# A minibinder for a RusA family endodeoxyribonuclease

The target was a RusA family crossover junction endodeoxyribonuclease from Lactobacillales.

Target sequence: MKFVIDIEPKPQARHRSTIKNGRISTYEDKEMKFWKKNLAYLINAQKPECWANCALKMVITFFIRPPQYISKVKKNQEALEAESMLVMVKPDLDNYEKALMDAINGICYYDDGQVAKKSARKIYSNNPRIEFEISKI

Starting binder sequence: QRHRRRRRAREFTEEELREYMKDMMEYIMEFAKKAKKGGPSREKVRSFMSNVFIFLFFIAEAFERMRRRRRRRQ

This is the structural model for those sequences.
Amino acid sequence: MKFVIDIEPKPQARHRSTIKNGRISTYEDKEMKFWKKNLAYLINAQKPECWANCALKMVITFFIRPPQYISKVKKNQEALEAESMLVMVKPDLDNYEKALMDAINGICYYDDGQVAKKSARKIYSNNPRIEFEISKI
Amino acid sequence: QRHRRRRRAREFTEEELREYMKDMMEYIMEFAKKAKKGGPSREKVRSFMSNVFIFLFFIAEAFERMRRRRRRRQ
């Protein structure tokens, strides 16, 4: 299955903490939670298959909106349109992966432990989005 | 006869719509609370508006489907 999702990639935010009844209680940031619901809805609208009891491979590309010091440079525009600039700064790639894989749990697979092989990259693009492919091994 | 594992585009149930609206309200309140502490960055405003736009699109689709169902009842 291949997906192109017109949403700005978002890295997994640290869970927030509060003290309740003398115990530490953690909860998800509301912006992160809503982003995951929006992503899930966008993918579900493309009628994905939800695969069970098989090993899966994922190939993921995060298309990141470039910061001004990159996007304001006219010499960079050809590379940005070609989507050939790898992102070498934070947020870390694994945080982007975590947010995506959590959001599609129960939509593309029942358990993210089914993902036995994975590759991912983050690149600058003037057209921010997430592209990913899931296939059975 | 044999209904299968055919995947269909899911329609919003009333419960799912309420949950989505509840999550949107919580998101707006969180954003407003952060904005009171200091002006949000241009990037945070863009992200907020993008998420709100996606929500409004899906709510409009859900209401249009409910209207179509009422017309088909005859």

All structures and binding effects described here were computed rather than measured.

## The faces of the two helices

Binding was evaluated for N51W, in the binder's second helix, and the mutation was predicted to hurt. N51 had packed on target F34 and made a backbone hydrogen bond to target N38. The variant could not be placed confidently, so its contacts are unknown, but the rigid indole ring may have been too bulky here.

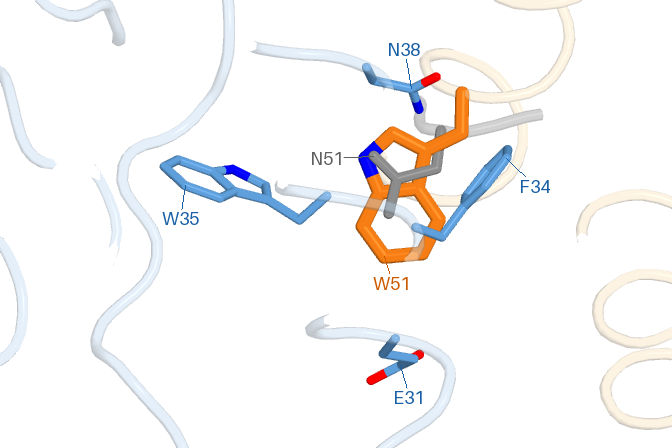
Binder mutation N51W near target E31, F34, W35 and N38, with the old side chain gray, the new one orange and target residues blue. The close-ups each come from a single predicted structure, whose polar contacts are dashed; the text goes by what most predictions agree on, which may be fewer bonds.

The I54R variant was a worse predicted binder than the running best. In the same helix, I54 had rested on target I7, N38 and L42, and arginine left no reliable model of the complex. A charged group probably suited this largely nonpolar patch poorly.

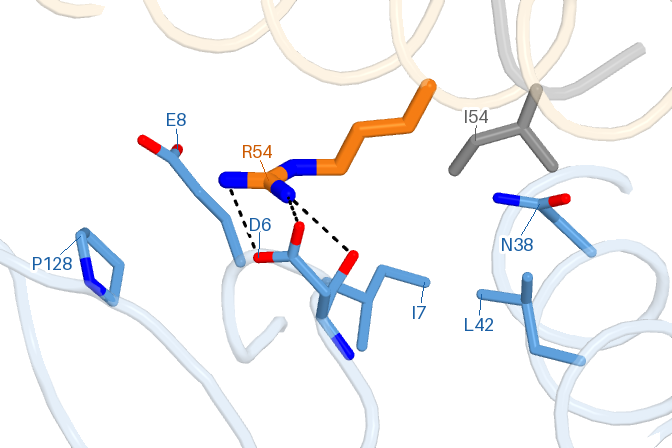
Binder mutation I54R near target I7, N38 and L42.

The variant with E30R and S47A showed reduced predicted binding. Binder E30, in the first helix, had formed a salt bridge with target R16, while S47, in the second, had hydrogen-bonded to target E31. Neither replacement could keep its predecessor's bond, but the binding mode was uncertain and neither mutation could be singled out.

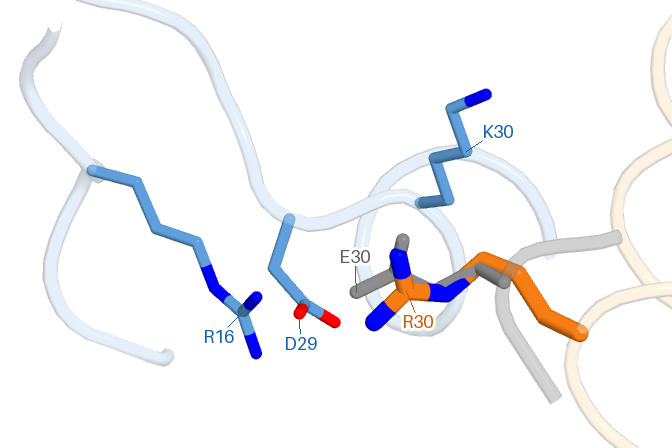
Binder mutation E30R near target R16, D29 and K30.

Predicted affinity for the Y27K and F55M variant fell sharply. Binder Y27 and F55, one on each helix, had both packed on target F34, and Y27 also on target E31. No dependable pose emerged. Trading two rings for flexible chains may have removed too much packing around that phenylalanine.

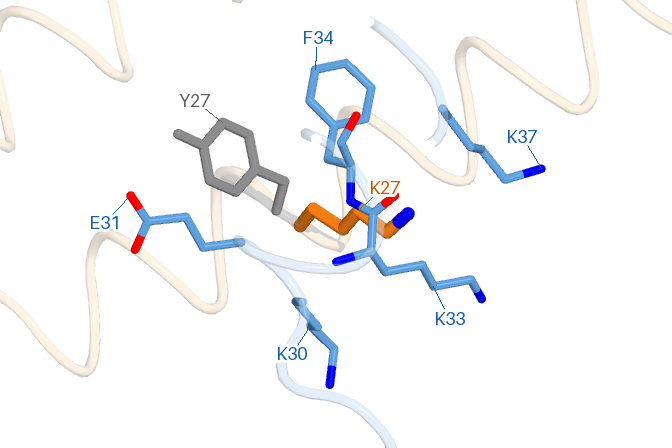
Binder mutation Y27K, laid onto the earlier design's pose, near target K30, E31 and F34.

## The N-terminal loop and the second helix

R42H gave roughly equal predicted affinity. In the binder's second helix, R42 had only grazed target Q68, and histidine made no lasting contact. Binder R46 gained a salt bridge to target E8 without apparent benefit, and the starting design remained the running best.

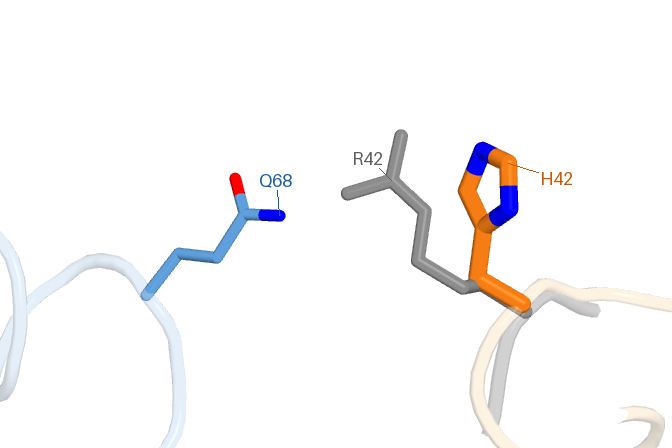
Binder mutation R42H near target Q68.

Swapping in R7I and E30Y left predicted binding about the same. In the binder's N-terminal loop, R7 had packed on target E49 and C50 and hydrogen-bonded to the backbone of target I107, none of which isoleucine kept. Y30 merely brushed target R16, the glutamate's former partner. A new salt bridge from binder E26 to target K30 may have helped offset these losses.

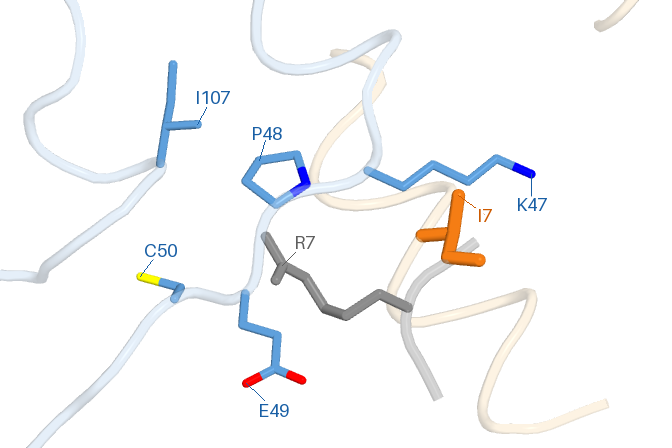
Binder mutation R7I near target E49, C50 and I107.

Binding was evaluated for A9P, which was predicted neither to help nor to hurt appreciably. Binder A9, in the same loop, had packed on target K47, whereas proline found no steady partner. That small contact appeared dispensable.

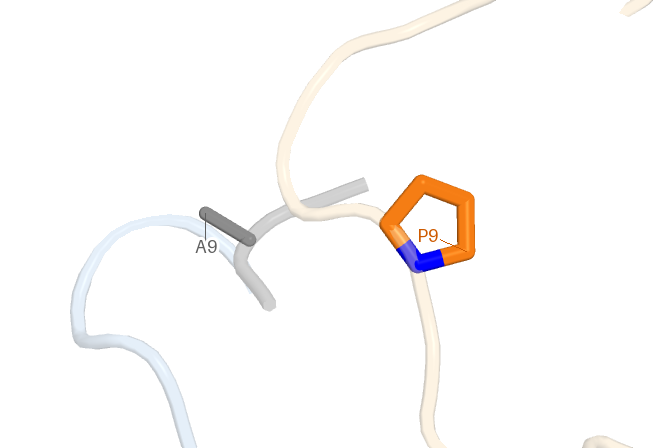
Binder mutation A9P, with the old binder laid onto the new pose and no target residue close enough to draw.

The H3F and N51Q variant was a better predicted binder and became the running best. Binder loop position 3 made no persistent contact with either side chain. Q51 kept the contacts with target F34 and N38 and also packed on target W35. Glutamine, one methylene longer than asparagine and slimmer than tryptophan, plausibly added reach without crowding, although its effect was not separated from that of H3F.

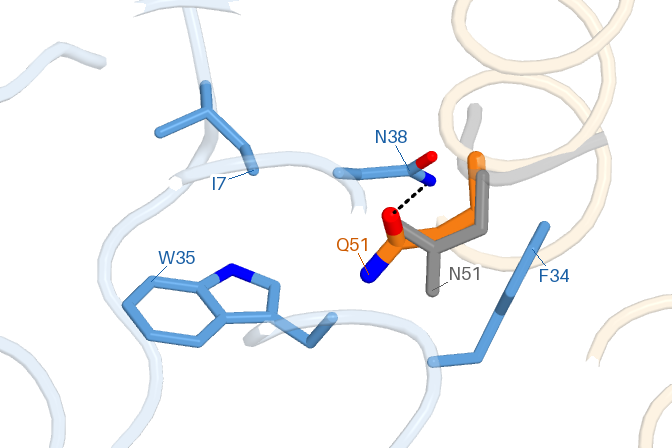
Binder mutation N51Q near target F34, W35 and N38.

## The first helix and the arginine-rich surfaces

The variant with R5H and Y27S showed reduced predicted binding. Binder loop position 5 had no steady partner before or after. S27 still touched target F34 but not E31, and the salt bridge from binder K44 to target E31 was among the other contacts lost. Together with the lysine variant, this suggested that position 27 benefited from a broad ring, though neither test isolated it.

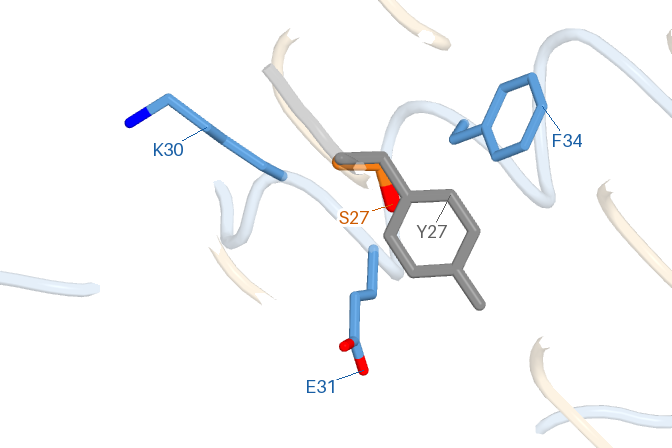
Binder mutation Y27S near target K30, E31 and F34.

Predicted affinity for the R8K and R46Y variant went down. Both arginine and lysine at binder loop position 8 only skimmed the target around P48 and E49. In the second helix, R46 had packed on target R65 despite their like charges, and tyrosine lost that contact. These modest changes did not clearly explain the decline.

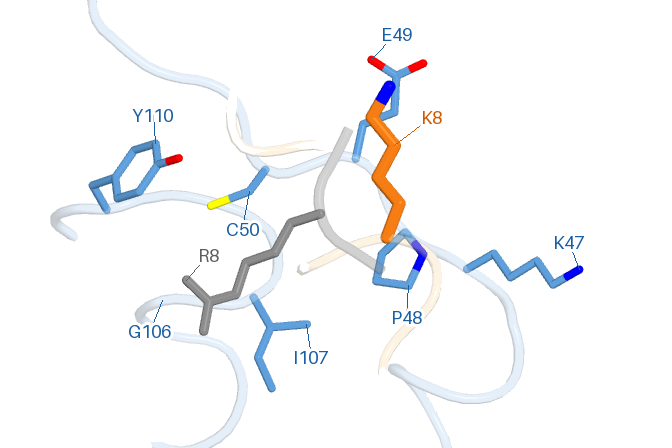
Binder mutation R8K near target K47, P48, E49 and C50.

R5I with E19K brought a large loss of predicted affinity and no trustworthy pose. Binder R5 had lacked a steady contact, but E19, in the first helix, had formed a salt bridge with target K37. Reversing that charge could have turned attraction into repulsion, although R5I may also have contributed.

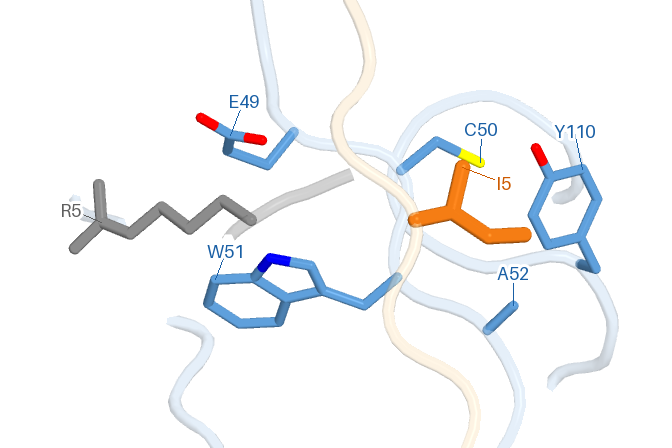
Binder mutation R5I, laid onto the earlier design's pose, near target E49, C50 and W51.

Swapping in D23F made the binder far weaker in the prediction. D23, a turn further along the first helix, had packed on and formed salt bridges with target K33 and K37. Phenylalanine could pair with neither charge, and the complex could not be modelled confidently. This single mutation was the clearest evidence that the target's lysines favored an acidic partner.

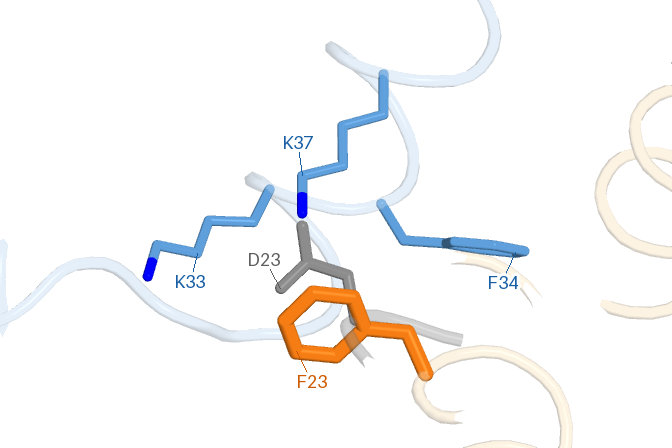
Binder mutation D23F near target K33, F34 and K37.

## The N-terminus and the target's aromatic face

Binding was evaluated for R2A, which made little predicted difference. Neither side chain held a contact from the tip of the binder's loop, so this charge seemed unnecessary.

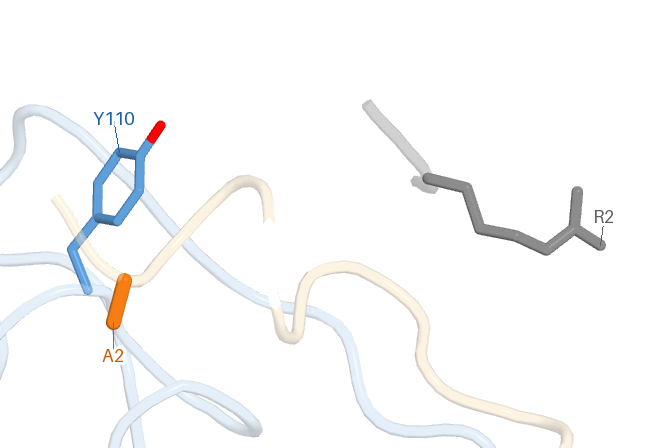
Binder mutation R2A, with the old binder laid onto the new pose, near target Y110.

The V52M variant was a better predicted binder and became the running best, retaining H3F and N51Q. In the second helix, V52 had made no steady target contact, whereas M52 packed on target F34. The longer, flexible methionine probably completed more of the nonpolar surface around that ring. Elsewhere, binder R10 gained packing on target N44, and A9 lost its contact with target K47.

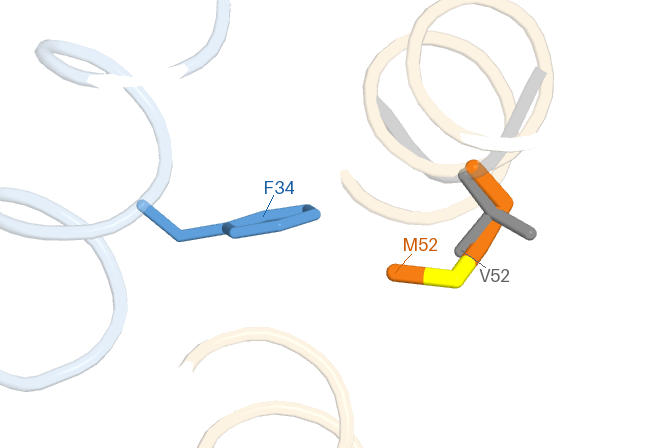
Binder mutation V52M near target F34.

The variant with R2A and S47E showed essentially unchanged predicted binding. Binder A2 barely reached target A52. E47 gave up serine's hydrogen bond to target E31 and lay close to that like charge, but gained a salt bridge to target K10, which binder K44 also approached. The attractions and repulsions may have cancelled.

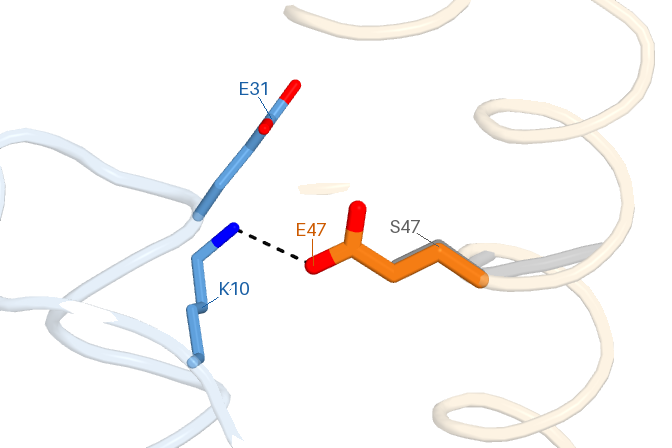
Binder mutation S47E near target K10 and E31.

Predicted affinity for the L17A and F58L variant stayed about level. In the binder's first helix, alanine lost the packing of L17 on target Y41. In the second, L58 kept the contacts with target Y41 and L42 but not A45. The remaining nonpolar coverage was apparently sufficient, and the V52M design stayed the running best.

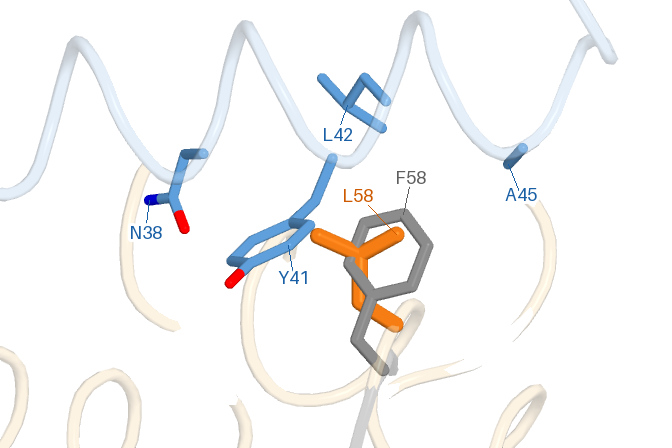
Binder mutation F58L near target Y41, L42 and A45.

## The target's loops and their neighboring helices

R7D with K34F gave a gain in predicted affinity, and both were carried forward. Binder R7 had hydrogen-bonded to the backbone of target P48, whereas D7 made a backbone hydrogen bond with target K47. In the first helix, binder K34 had sat near the like charge of target R16, and its replacement packed on target Y27. Binder F3 and R5 also settled onto the target's first strand. Relieved repulsion, new ring packing and the reseated loop could each have contributed.

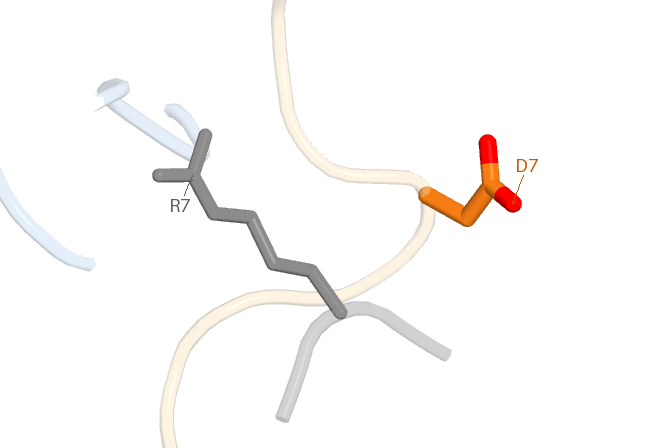
Binder mutation R7D, with the old binder laid onto the new pose and no target residue close enough to draw.

Swapping in Y20S and I54K left a weaker predicted binder. In the first helix, Y20 had packed on target F34, K37 and Y41 and hydrogen-bonded to target N38, while serine engaged only Y41. Binder K54 gained a salt bridge to target D6 and kept I7, but lost target N38 and L42. The new polar bonds apparently did not repay the lost packing, consistent with the result for I54R.

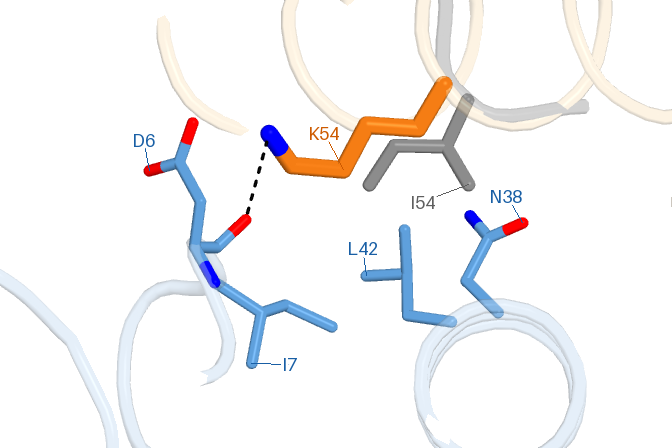
Binder mutation I54K near target D6, I7, N38 and L42.

Binding was evaluated for R10E with E30Y, and the pair was predicted to hurt. Binder E10 lost the loop's backbone hydrogen bond to target N44, and F3 and R5 lost contacts with the first strand. Binder Y30 packed on target K30 and E31, where glutamate had touched T26, Y27 and K30. E30Y had been tolerated earlier, which hinted at R10E as the cause, but its partner mutation and background had been different then.

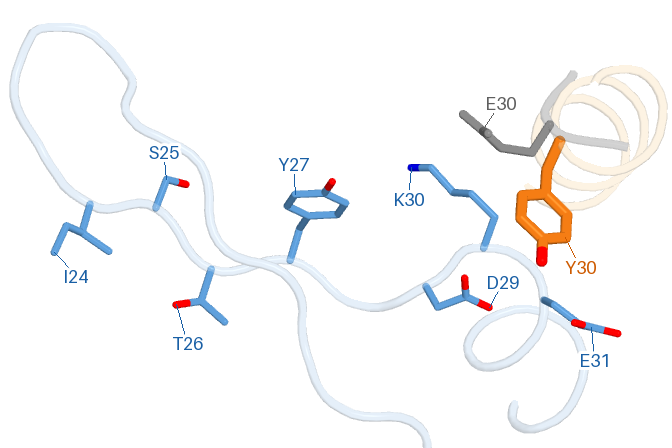
Binder mutation E30Y near target T26, Y27, K30 and E31.

## The interface as a whole

The overall best design carried H3F, R7D, K34F, N51Q and V52M. It was predicted to bind far better than the starting design, with a confidently modelled interface.

Final binder sequence: QRFRRRDRAREFTEEELREYMKDMMEYIMEFAKFAKKGGPSREKVRSFMSQMFIFLFFIAEAFERMRRRRRRRQ

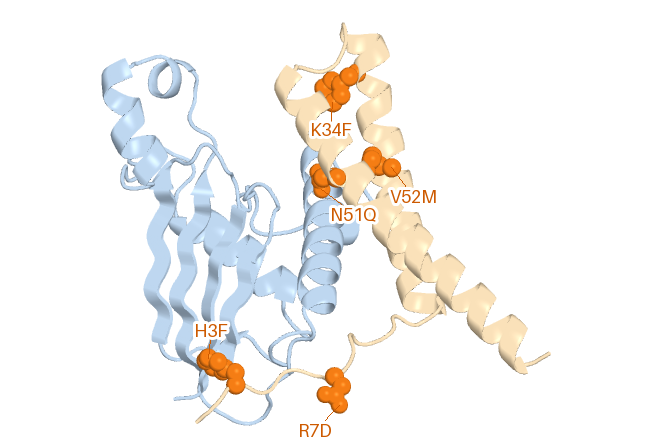
The final complex, with the target pale blue, the binder pale orange and side chains that differ from the start as orange spheres.

The predictions favored broad packing around target F34, supplied by binder Y20, M24, Y27, Q51, M52 and F55. They supported rings at binder positions 20 and 27, a slender polar chain at 51 and a long nonpolar one at 52, though only methionine at 52 was a favorable change tested alone. Target I7, L42 and Y41 were covered by binder I54 and F58, with leucine tolerated at 58.

Around this core, the models favored acidic binder residues at 23, and probably 19, facing the target's lysines. They also favored phenylalanine at binder position 34 against target Y27, together with a loop lying along the target's first strand and hydrogen-bonded near N44 and K47. The predictions argued against tryptophan at binder position 51, positive charge at 54, loss of the acid at 23 and removal of the rings around target F34.